Mutating a minibinder against a viral histone-like protein

The binder covers a mostly helical surface of its target, a viral histone-like protein from a Planctomycetota bacterium. Nonpolar side chains run across this surface, with polar and charged ones alongside. The binder has 68 residues and meets it with its second and third helices.

Target: MRLVSPEGKKGLRPMASKLKVTPAAKIRTKGSIYKDIATISELTRKQVVTVFDTLTEMMKSDLSKKGCGTFNLLGLAKMRTVIKPATKTRKGKNPFTGEEITIKAKPASRKVRIRAMKGLNEAV

Starting binder: MTFKEMLEELKKSDSSSPTAIATATNFAVTAIFFLISGKLSPEEREDAKELAKAAAKQLTKNKKKSDS

The two are predicted to dock like this:
């Protein structure tokens, strides 16, 4: 969804000049992130937690076997489920002795990959 | 769609369906995202706060009802 709102309607900004998020000197904790978002948004911390927990459930659902396997987080990061294919039982060599060994079959597995999108890359 | 239009859309949806939950989540996260960016006019900022509050309240109410 694209928010089409304030093109050409920029108002004055002196009322909000002190509300900007400043860069952190150290990695933010999850709790401090929620607290700061709550302050800026004038929500309770519990409300912020609920919103982001629900977002997390949407990501998990969409990335699961039942979902489309892709999630676009607000144009900041794109997530994809990738399948590592099963491998069959086969022969190989012990790298120490050179002796032939049997390499066990492994089942297919699932992994999430994440890449930065334009929204994040423009910030750096 | 403006934040006022999003708020009206949110009010039309019933709060308990999976579609309504997804809408409320999307609108809350969008409003929060723009509030953090600091690129809103004073009027848009107030509208975004109102939307974030309504959507978050709706999600909180739904979570309490489903826990039993």
């Amino acid at each position: 969804m694209r928010l089409v709102s304030p093109e050409g309607k920029k108002g004055l900004r002196p009322m909000a000049s002190k509300l900007k998020v400043t860069p952190a000197a150290k990695i933010r904790t999850k709790g401090s992130i929620y607290k700061d978002i709550a302050t800026i948004s004038e929500l309770t911390r519990k409300q912020v937690v609920t919103v982001f927990d629900t977002l997390t459930e949407m990501m998990k659902s969409d990335l699961s076997k039942k979902g489309c396997g892709t999630f676009n987080l607000l144009g900041l990061a794109k997530m994809r489920t990738v399948i590592k294919p099963a491998t069959k039982t086969r022969k190989g060599k012990n790298p120490f002795t050179g002796e032939e060994i049997t390499i066990k079959a492994k089942p297919a597995s699932r992994k999430v990959r994440i890449r930065a999108m334009k929204g994040l890359n423009e910030a750096v | 769609m403006t934040f006022k239009e999003m708020l009206e859309e949110l009010k039309k949806s019933d709060s308990s369906s999976p579609t309504a939950i997804a809408t409320a989540t999307n609108f809350a996260v969008t409003a929060i995202f723009f509030l953090i960016s600091g690129k809103l006019s004073p009027e848009e900022r107030e509208d975004a706060k109102e939307l974030a509050k309504a959507a978050a309240k709706q999600l909180t109410k739904n979570k309490k009802k489903s826990d039993s």

All structures and effects here come from computation, and none from experiment. Every mutation is in the binder, and each mutant is made from and compared with the best design so far, called the parent sequence.

1. Against the parent sequence, T25Y+E44K+L59W likely loses heavily on binding. Binder Thr25 sits against target Thr54, Leu55 and Met58, binder Leu59 rests on target Val51, and binder Glu44 has no lasting contact. The mutant cannot be placed reliably. Two large aromatic rings may crowd this patch, though neither is tested alone.

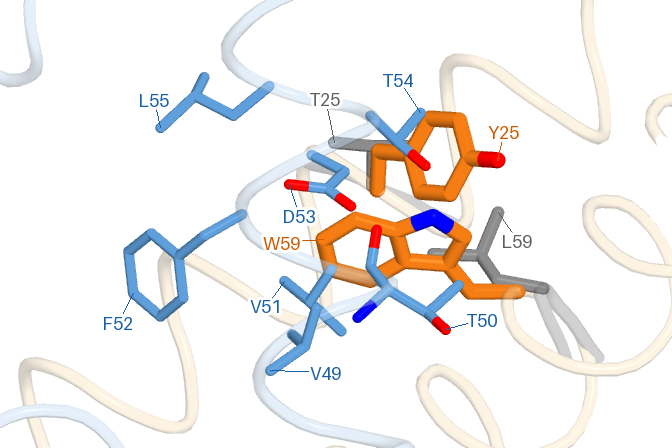
T25Y and L59W overlaid on the parent pose near target Val51, Thr54 and Leu55, with old side chains gray, new ones orange and target residues blue. These views use one predicted model apiece and draw its polar contacts as dashes; some don't hold up in repeat predictions, and the text doesn't count them.

2. Computed for L7N+I36R+E44Q, the outcome is strongly negative for binding. Of these binder positions only Ile36 has a steady contact, with target Ile37, and the mutant has no dependable pose. Arginine brings a charge to a nonpolar contact, while losing Leu7 could loosen the binder's own fold.

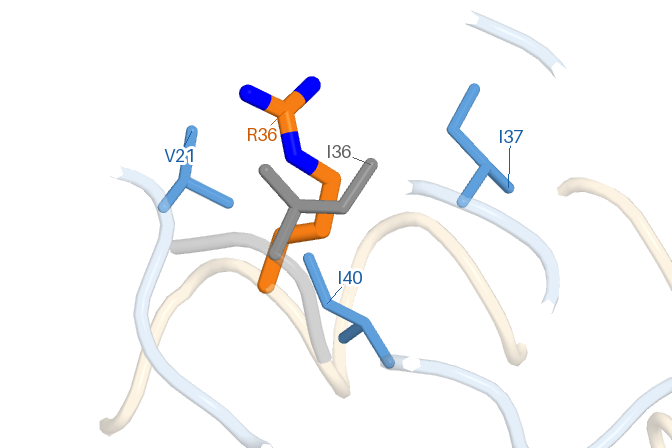
I36R beside target Val21, Ile37 and Ile40.

3. With T60I in place, predicted binding is stronger, and this mutant becomes the parent sequence. Binder Thr60 only grazes target Gln47 and Thr50, whereas isoleucine packs against both and against Lys46. The larger nonpolar side chain probably covers the carbon-rich parts of these polar residues better. Elsewhere, binder Arg45 gains a hydrogen bond to the backbone of target Ile40, and binder Ile32 loses touch with target Ile37.

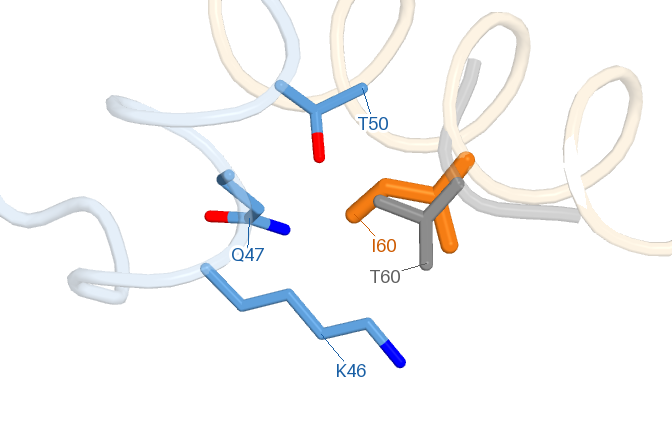
T60I beside target Lys46, Gln47 and Thr50.

4. K49E+K53M likely loses to the parent sequence by a wide margin. Binder Lys49 forms a salt bridge with target Glu42, and binder Lys53 lies against target Leu43. No trustworthy complex emerges for the mutant. Turning an attraction to Glu42 into a repulsion is the natural suspect, but the methionine may contribute.

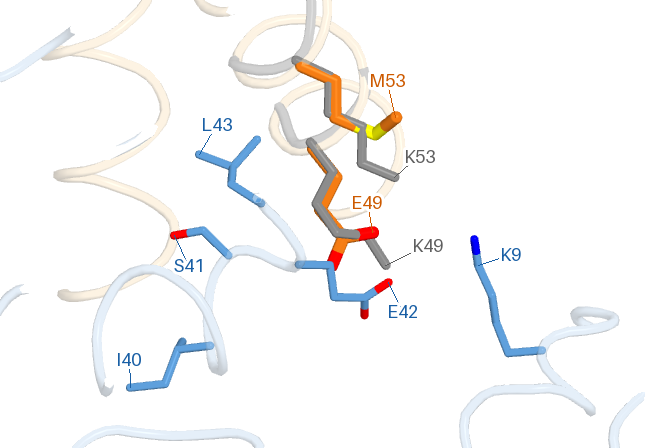
K49E and K53M overlaid on the parent pose near target Glu42 and Leu43.

5. For I36M+R45K+K53V+A56N, the computed effect on binding is sharply negative. In the parent, binder Ile36, Lys53 and Ala56 touch target Ile37, Leu43 and Gln47 respectively, and binder Arg45 bonds to the target's Ile40 backbone. The mutant's placement is uncertain. Lysine may not reproduce arginine's hydrogen bond, and valine and asparagine are both weaker helix formers than the residues they replace.

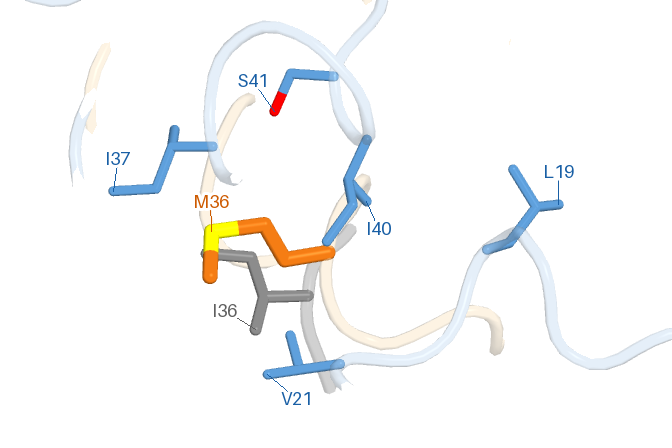
I36M near target Val21, Ile37 and Ile40.

6. With V29T+F33M+A52D+A56V, binding is expected to be weaker than for the parent sequence. Binder residues 29 and 52 keep their target partners, Leu74 and Leu43, but are now polar, which plausibly suits leucines poorly. Binder Met33 meets Leu74 more fully than phenylalanine does, and binder Val56 adds target Thr50 to Gln47. Packing also shifts: binder Leu35 and Lys49 reach Leu43, while binder Ile36, Lys53 and Leu59 lose target Ile37, Leu43 and Val51 respectively.

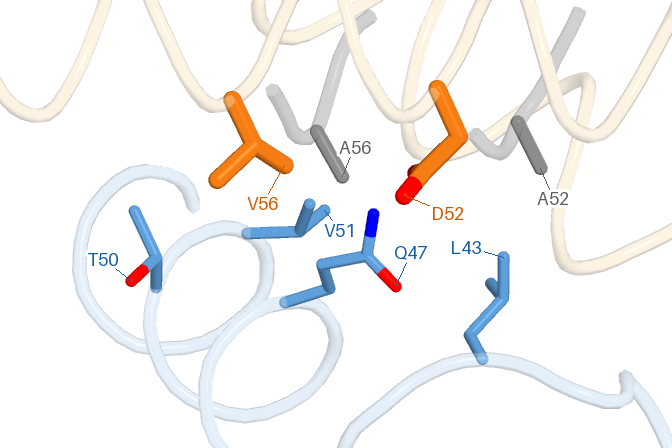
A56V and A52D near target Leu43, Gln47, Thr50 and Val51.

7. Against the parent sequence, L35M+K49R+A52V likely ties on binding, so it is not kept. Binder Met35 and Val52 retain the contacts with target Ser41 and Leu43. Binder Arg49 still lies along target Glu42, but hydrogen bonds to its backbone in place of the salt bridge. Binder Lys53 slips off Leu43, and binder Ile60 off target Gln47. These conservative swaps seem tolerable as a set.

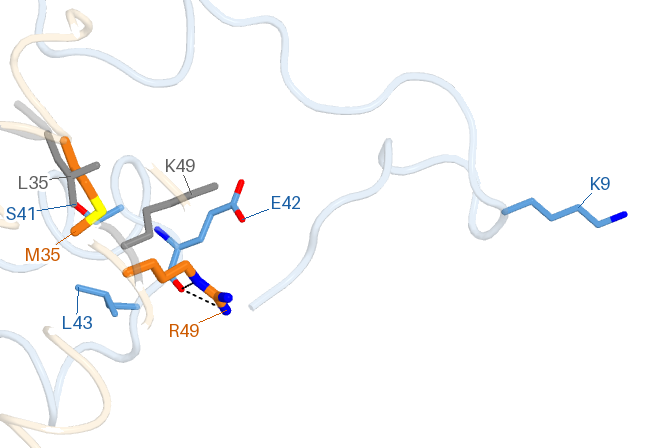
K49R and L35M near target Ser41, Glu42 and Leu43.

8. The computed outcome of A28T+K53I is much poorer binding. Binder Ala28 fits against target Val51 and binder Lys53 against target Leu43, and the mutant finds no convincing pose. Both replacements branch close to the backbone, which can be awkward in a helix, and the space facing Val51 may be too tight for threonine.

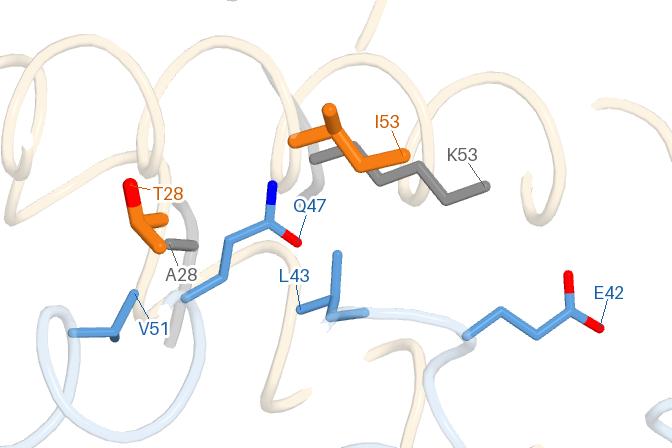
A28T and K53I near target Leu43, Gln47 and Val51.

9. With L35S in place, predicted binding is weaker. Binder Leu35 packs against target Ser41, while the short serine merely brushes Ser41 and Ile40. This is a single mutation, so the cost belongs to this position. Since methionine keeps the contact in mutant 7, the site appears to need nonpolar reach, even opposite a polar residue.

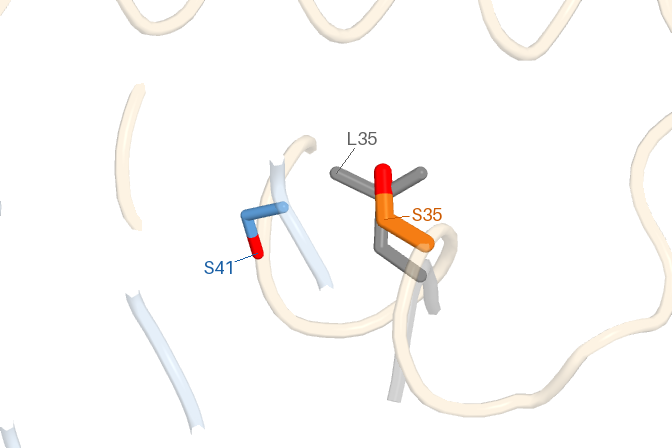
L35S beside target Ser41.

10. F33Q+A52L+I60L likely falls far behind the parent sequence on binding. Binder Phe33 skims target Leu74, binder Ala52 sits on target Leu43, and binder Ile60 covers target Lys46, Gln47 and Thr50. The mutant has no reliable pose. Leucine might be too long at 52 or the wrong shape at 60, and glutamine removes a nonpolar ring, but these effects cannot be separated.

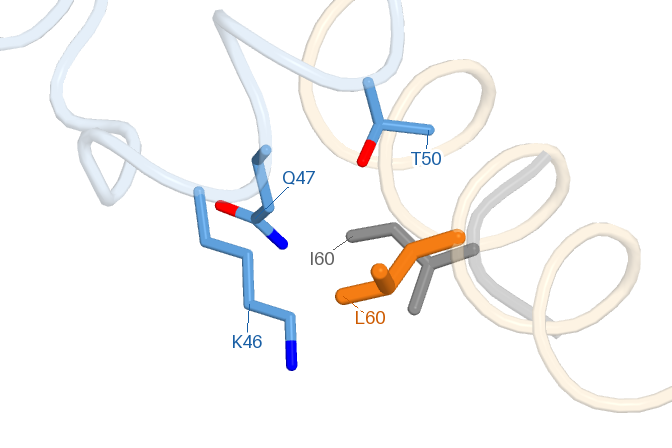
I60L beside target Lys46, Gln47 and Thr50.

11. Computed against the parent sequence, A22G+V29T+A56L is strongly negative for binding. Binder Ala22 lightly touches target Met58, binder Val29 meets target Leu74, and binder Ala56 meets target Gln47. The mutant cannot be positioned with confidence. Mutant 6 holds a pose with Thr29, so suspicion leans toward glycine weakening the second helix or leucine overfilling position 56.

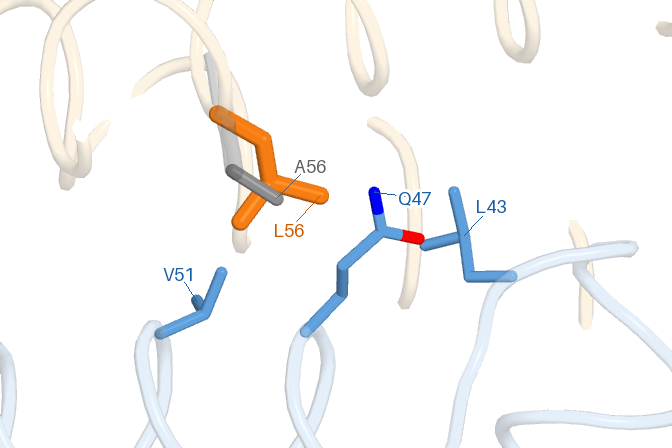
A56L near target Leu43, Gln47 and Val51.

12. With S15P+T23I, binding is predicted to be stronger, and both mutations are carried forward. Neither binder position has a steady target contact before or after, so contacts do not explain the gain. Proline might stiffen the loop at 15, and isoleucine might help the second helix pack within the binder.

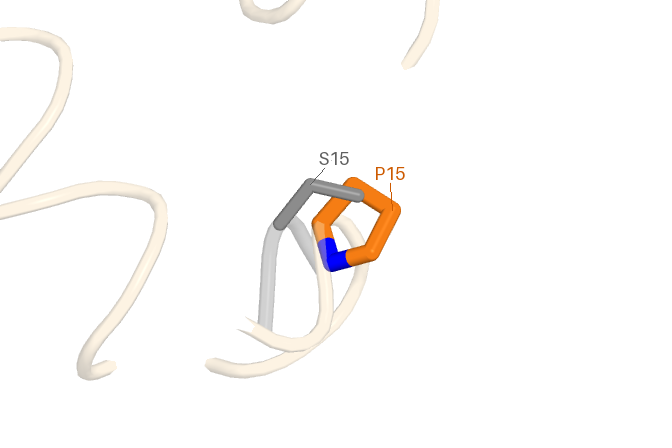
S15P, with no target residue close enough to be drawn.

13. Against the parent sequence, V29L+D67N likely loses on binding. Binder Val29 touches target Leu74, and leucine trades that for target Val51, Phe52 and Leu55. Binder residue 67 stays clear of the target in both forms. The new packing looks chemically reasonable, so the contacts leave this loss unexplained.

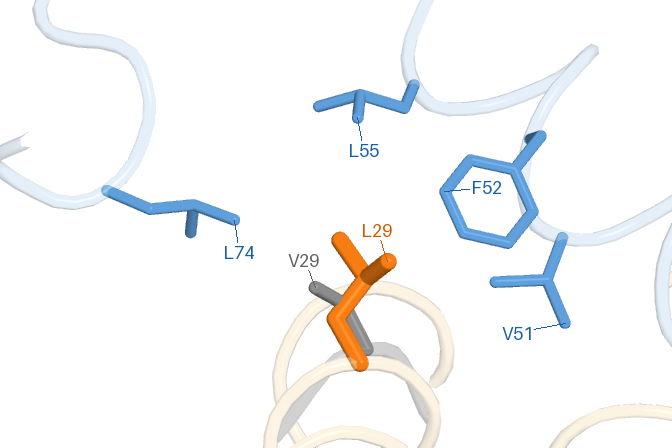
V29L among target Val51, Phe52, Leu55 and Leu74.

14. For I36Q+R45K+I60T+K63I, the computed outcome is a large drop in binding. In this parent, binder Ile36 packs against target Ile40, and binder Arg45 both bonds to that residue's backbone and pairs with target Glu42. Binder Lys63 only skirts target Thr50, Asp53 and Glu57. The mutant yields no credible pose. Undoing the isoleucine gained in mutant 3 probably hurts, and the changes at 36 and 45 may add to it.

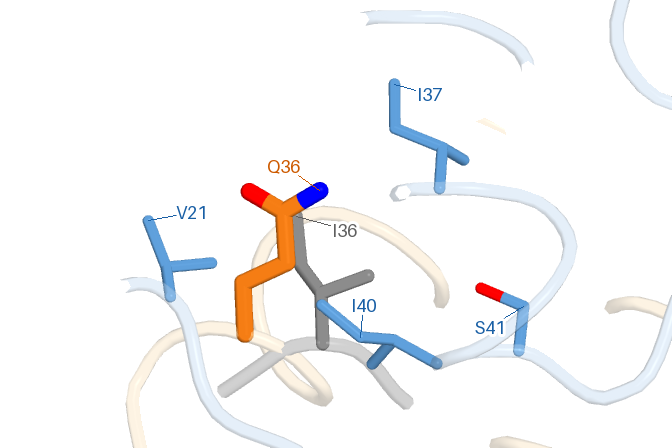
I36Q near target Val21, Ile37, Ile40 and Ser41.

15. With I36A+E46L+L59Q+K63F in place, expected binding is far weaker. Binder Ile36 covers target Ile40 and binder Leu59 covers target Val51 and Thr54, while binder Lys63 is marginal and binder Glu46 has no steady partner. No dependable placement is found. Shrinking one nonpolar contact and making another polar could weaken both ends of the interface.

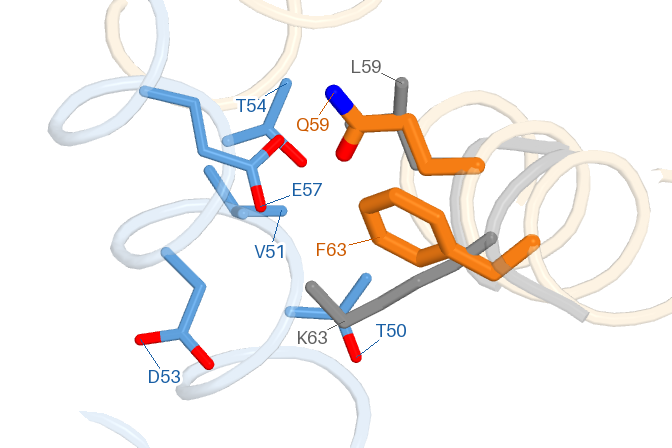
L59Q and K63F overlaid on the parent pose near target Thr50, Val51, Asp53, Thr54 and Glu57.

16. V29L+F34S+D47K likely wins on binding and becomes the parent sequence. Binder Leu29 again exchanges target Leu74 for Val51, Phe52 and Leu55, and this time binder Phe33 settles onto Leu74. Binder positions 34 and 47 make no steady target contact either way. Because V29L also appears in the losing mutant 13, leucine cannot take the credit alone. Its value may depend on the accompanying mutations, perhaps through how the binder's helices sit.

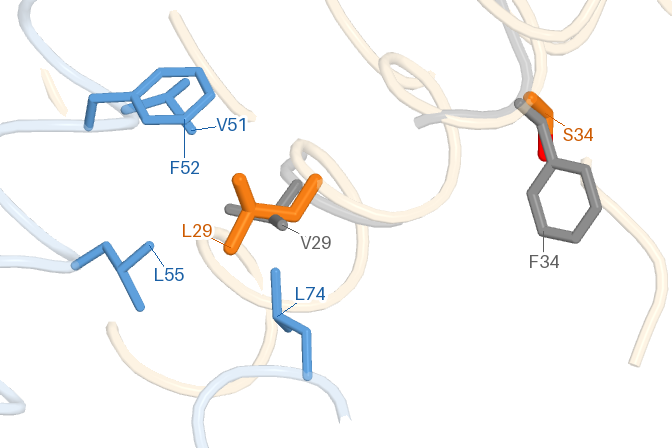
V29L and F34S, with target Val51, Phe52, Leu55 and Leu74.

17. The computed effect of I36W+K53V+A56N+L59M on binding is heavily negative. The parent has binder Ile36 on target Ile37 and Ile40, binder Lys53 on target Leu43, binder Ala56 on target Gln47, and binder Leu59 on target Val51 and Thr54. The mutant's pose is unresolved. Tryptophan may be too bulky, but K53V+A56N is shared with mutant 5 and could equally be responsible.

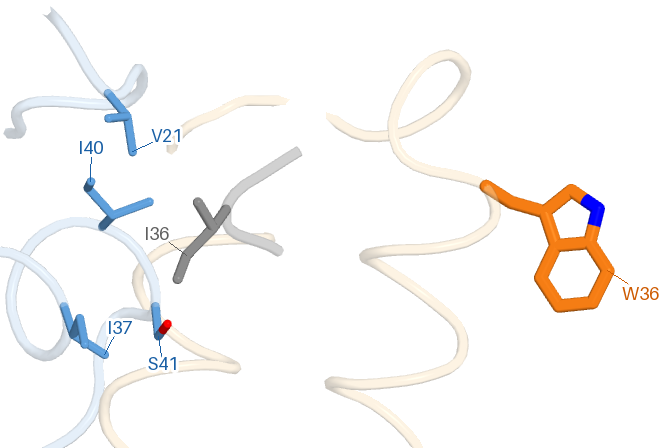
I36W overlaid on the parent pose near target Val21, Ile37, Ile40 and Ser41.

18. With S13M+K57E+K64E+D67N, predicted binding is stronger than for the parent sequence, and the mutations are kept. Binder Lys64 sits near the like charge of target Lys46, and glutamate turns that into a salt bridge. Binder Lys57 hardly reaches target Gln47, whereas glutamate hydrogen bonds to it. Binder Ile36 also picks up target Val21, while binder positions 13 and 67 remain without steady contacts. The new polar pairings are the likeliest explanation, though neither is isolated.

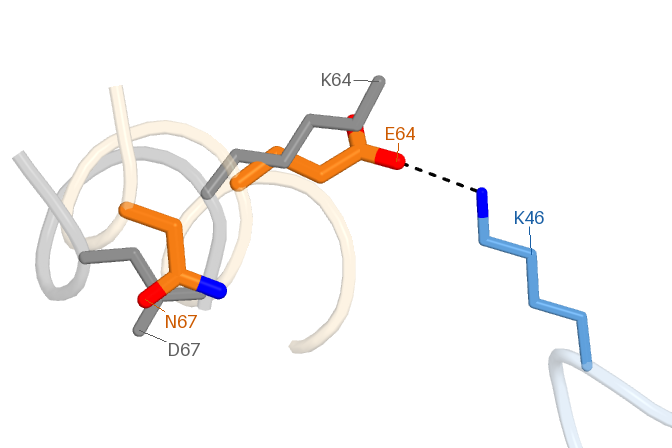
K64E and D67N, with target Lys46.

Mutant 18 is the best design overall, with a confidently modelled interface and far better predicted binding than the start. It carries S13M+S15P+T23I+V29L+F34S+D47K+K57E+T60I+K64E+D67N.

Final binder: MTFKEMLEELKKMDPSSPTAIAIATNFALTAIFSLISGKLSPEEREKAKELAKAAAEQLIKNKEKSNS

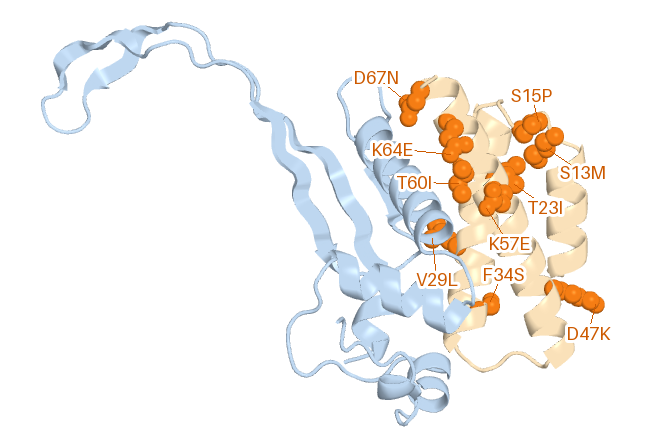
The final complex, with the target pale blue, the binder pale orange and side chains that differ from the start as orange spheres.

So what does this target want? The predictions favor moderately sized, mostly nonpolar side chains over its exposed hydrophobic surface. Binder Thr25, Ala28, Leu29 and Leu59 cover the patch around target Val51 and Leu55, with binder Phe33 on Leu74. Binder Ile32, Ala52 and Lys53 surround target Leu43, binder Ala56 fits against Gln47, and binder Ile36 meets Val21 and Ile37. The clearest evidence, from single mutations, favors isoleucine over threonine at binder position 60 and leucine over serine at 35.

Around that core, the predictions favor complementary charges: binder Arg45 and Lys49 toward target Glu42, binder Lys63 toward target Glu57, and binder Glu64 toward target Lys46, plus a hydrogen bond from binder Glu57 to target Gln47.

They disfavor like charges facing Glu42 or Lys46, large aromatics at binder positions 25, 36 and 59, polar replacements for nonpolar contacts, and valine or isoleucine at binder position 53. Most of those warnings rest on combined mutations, so they are less certain for any one position.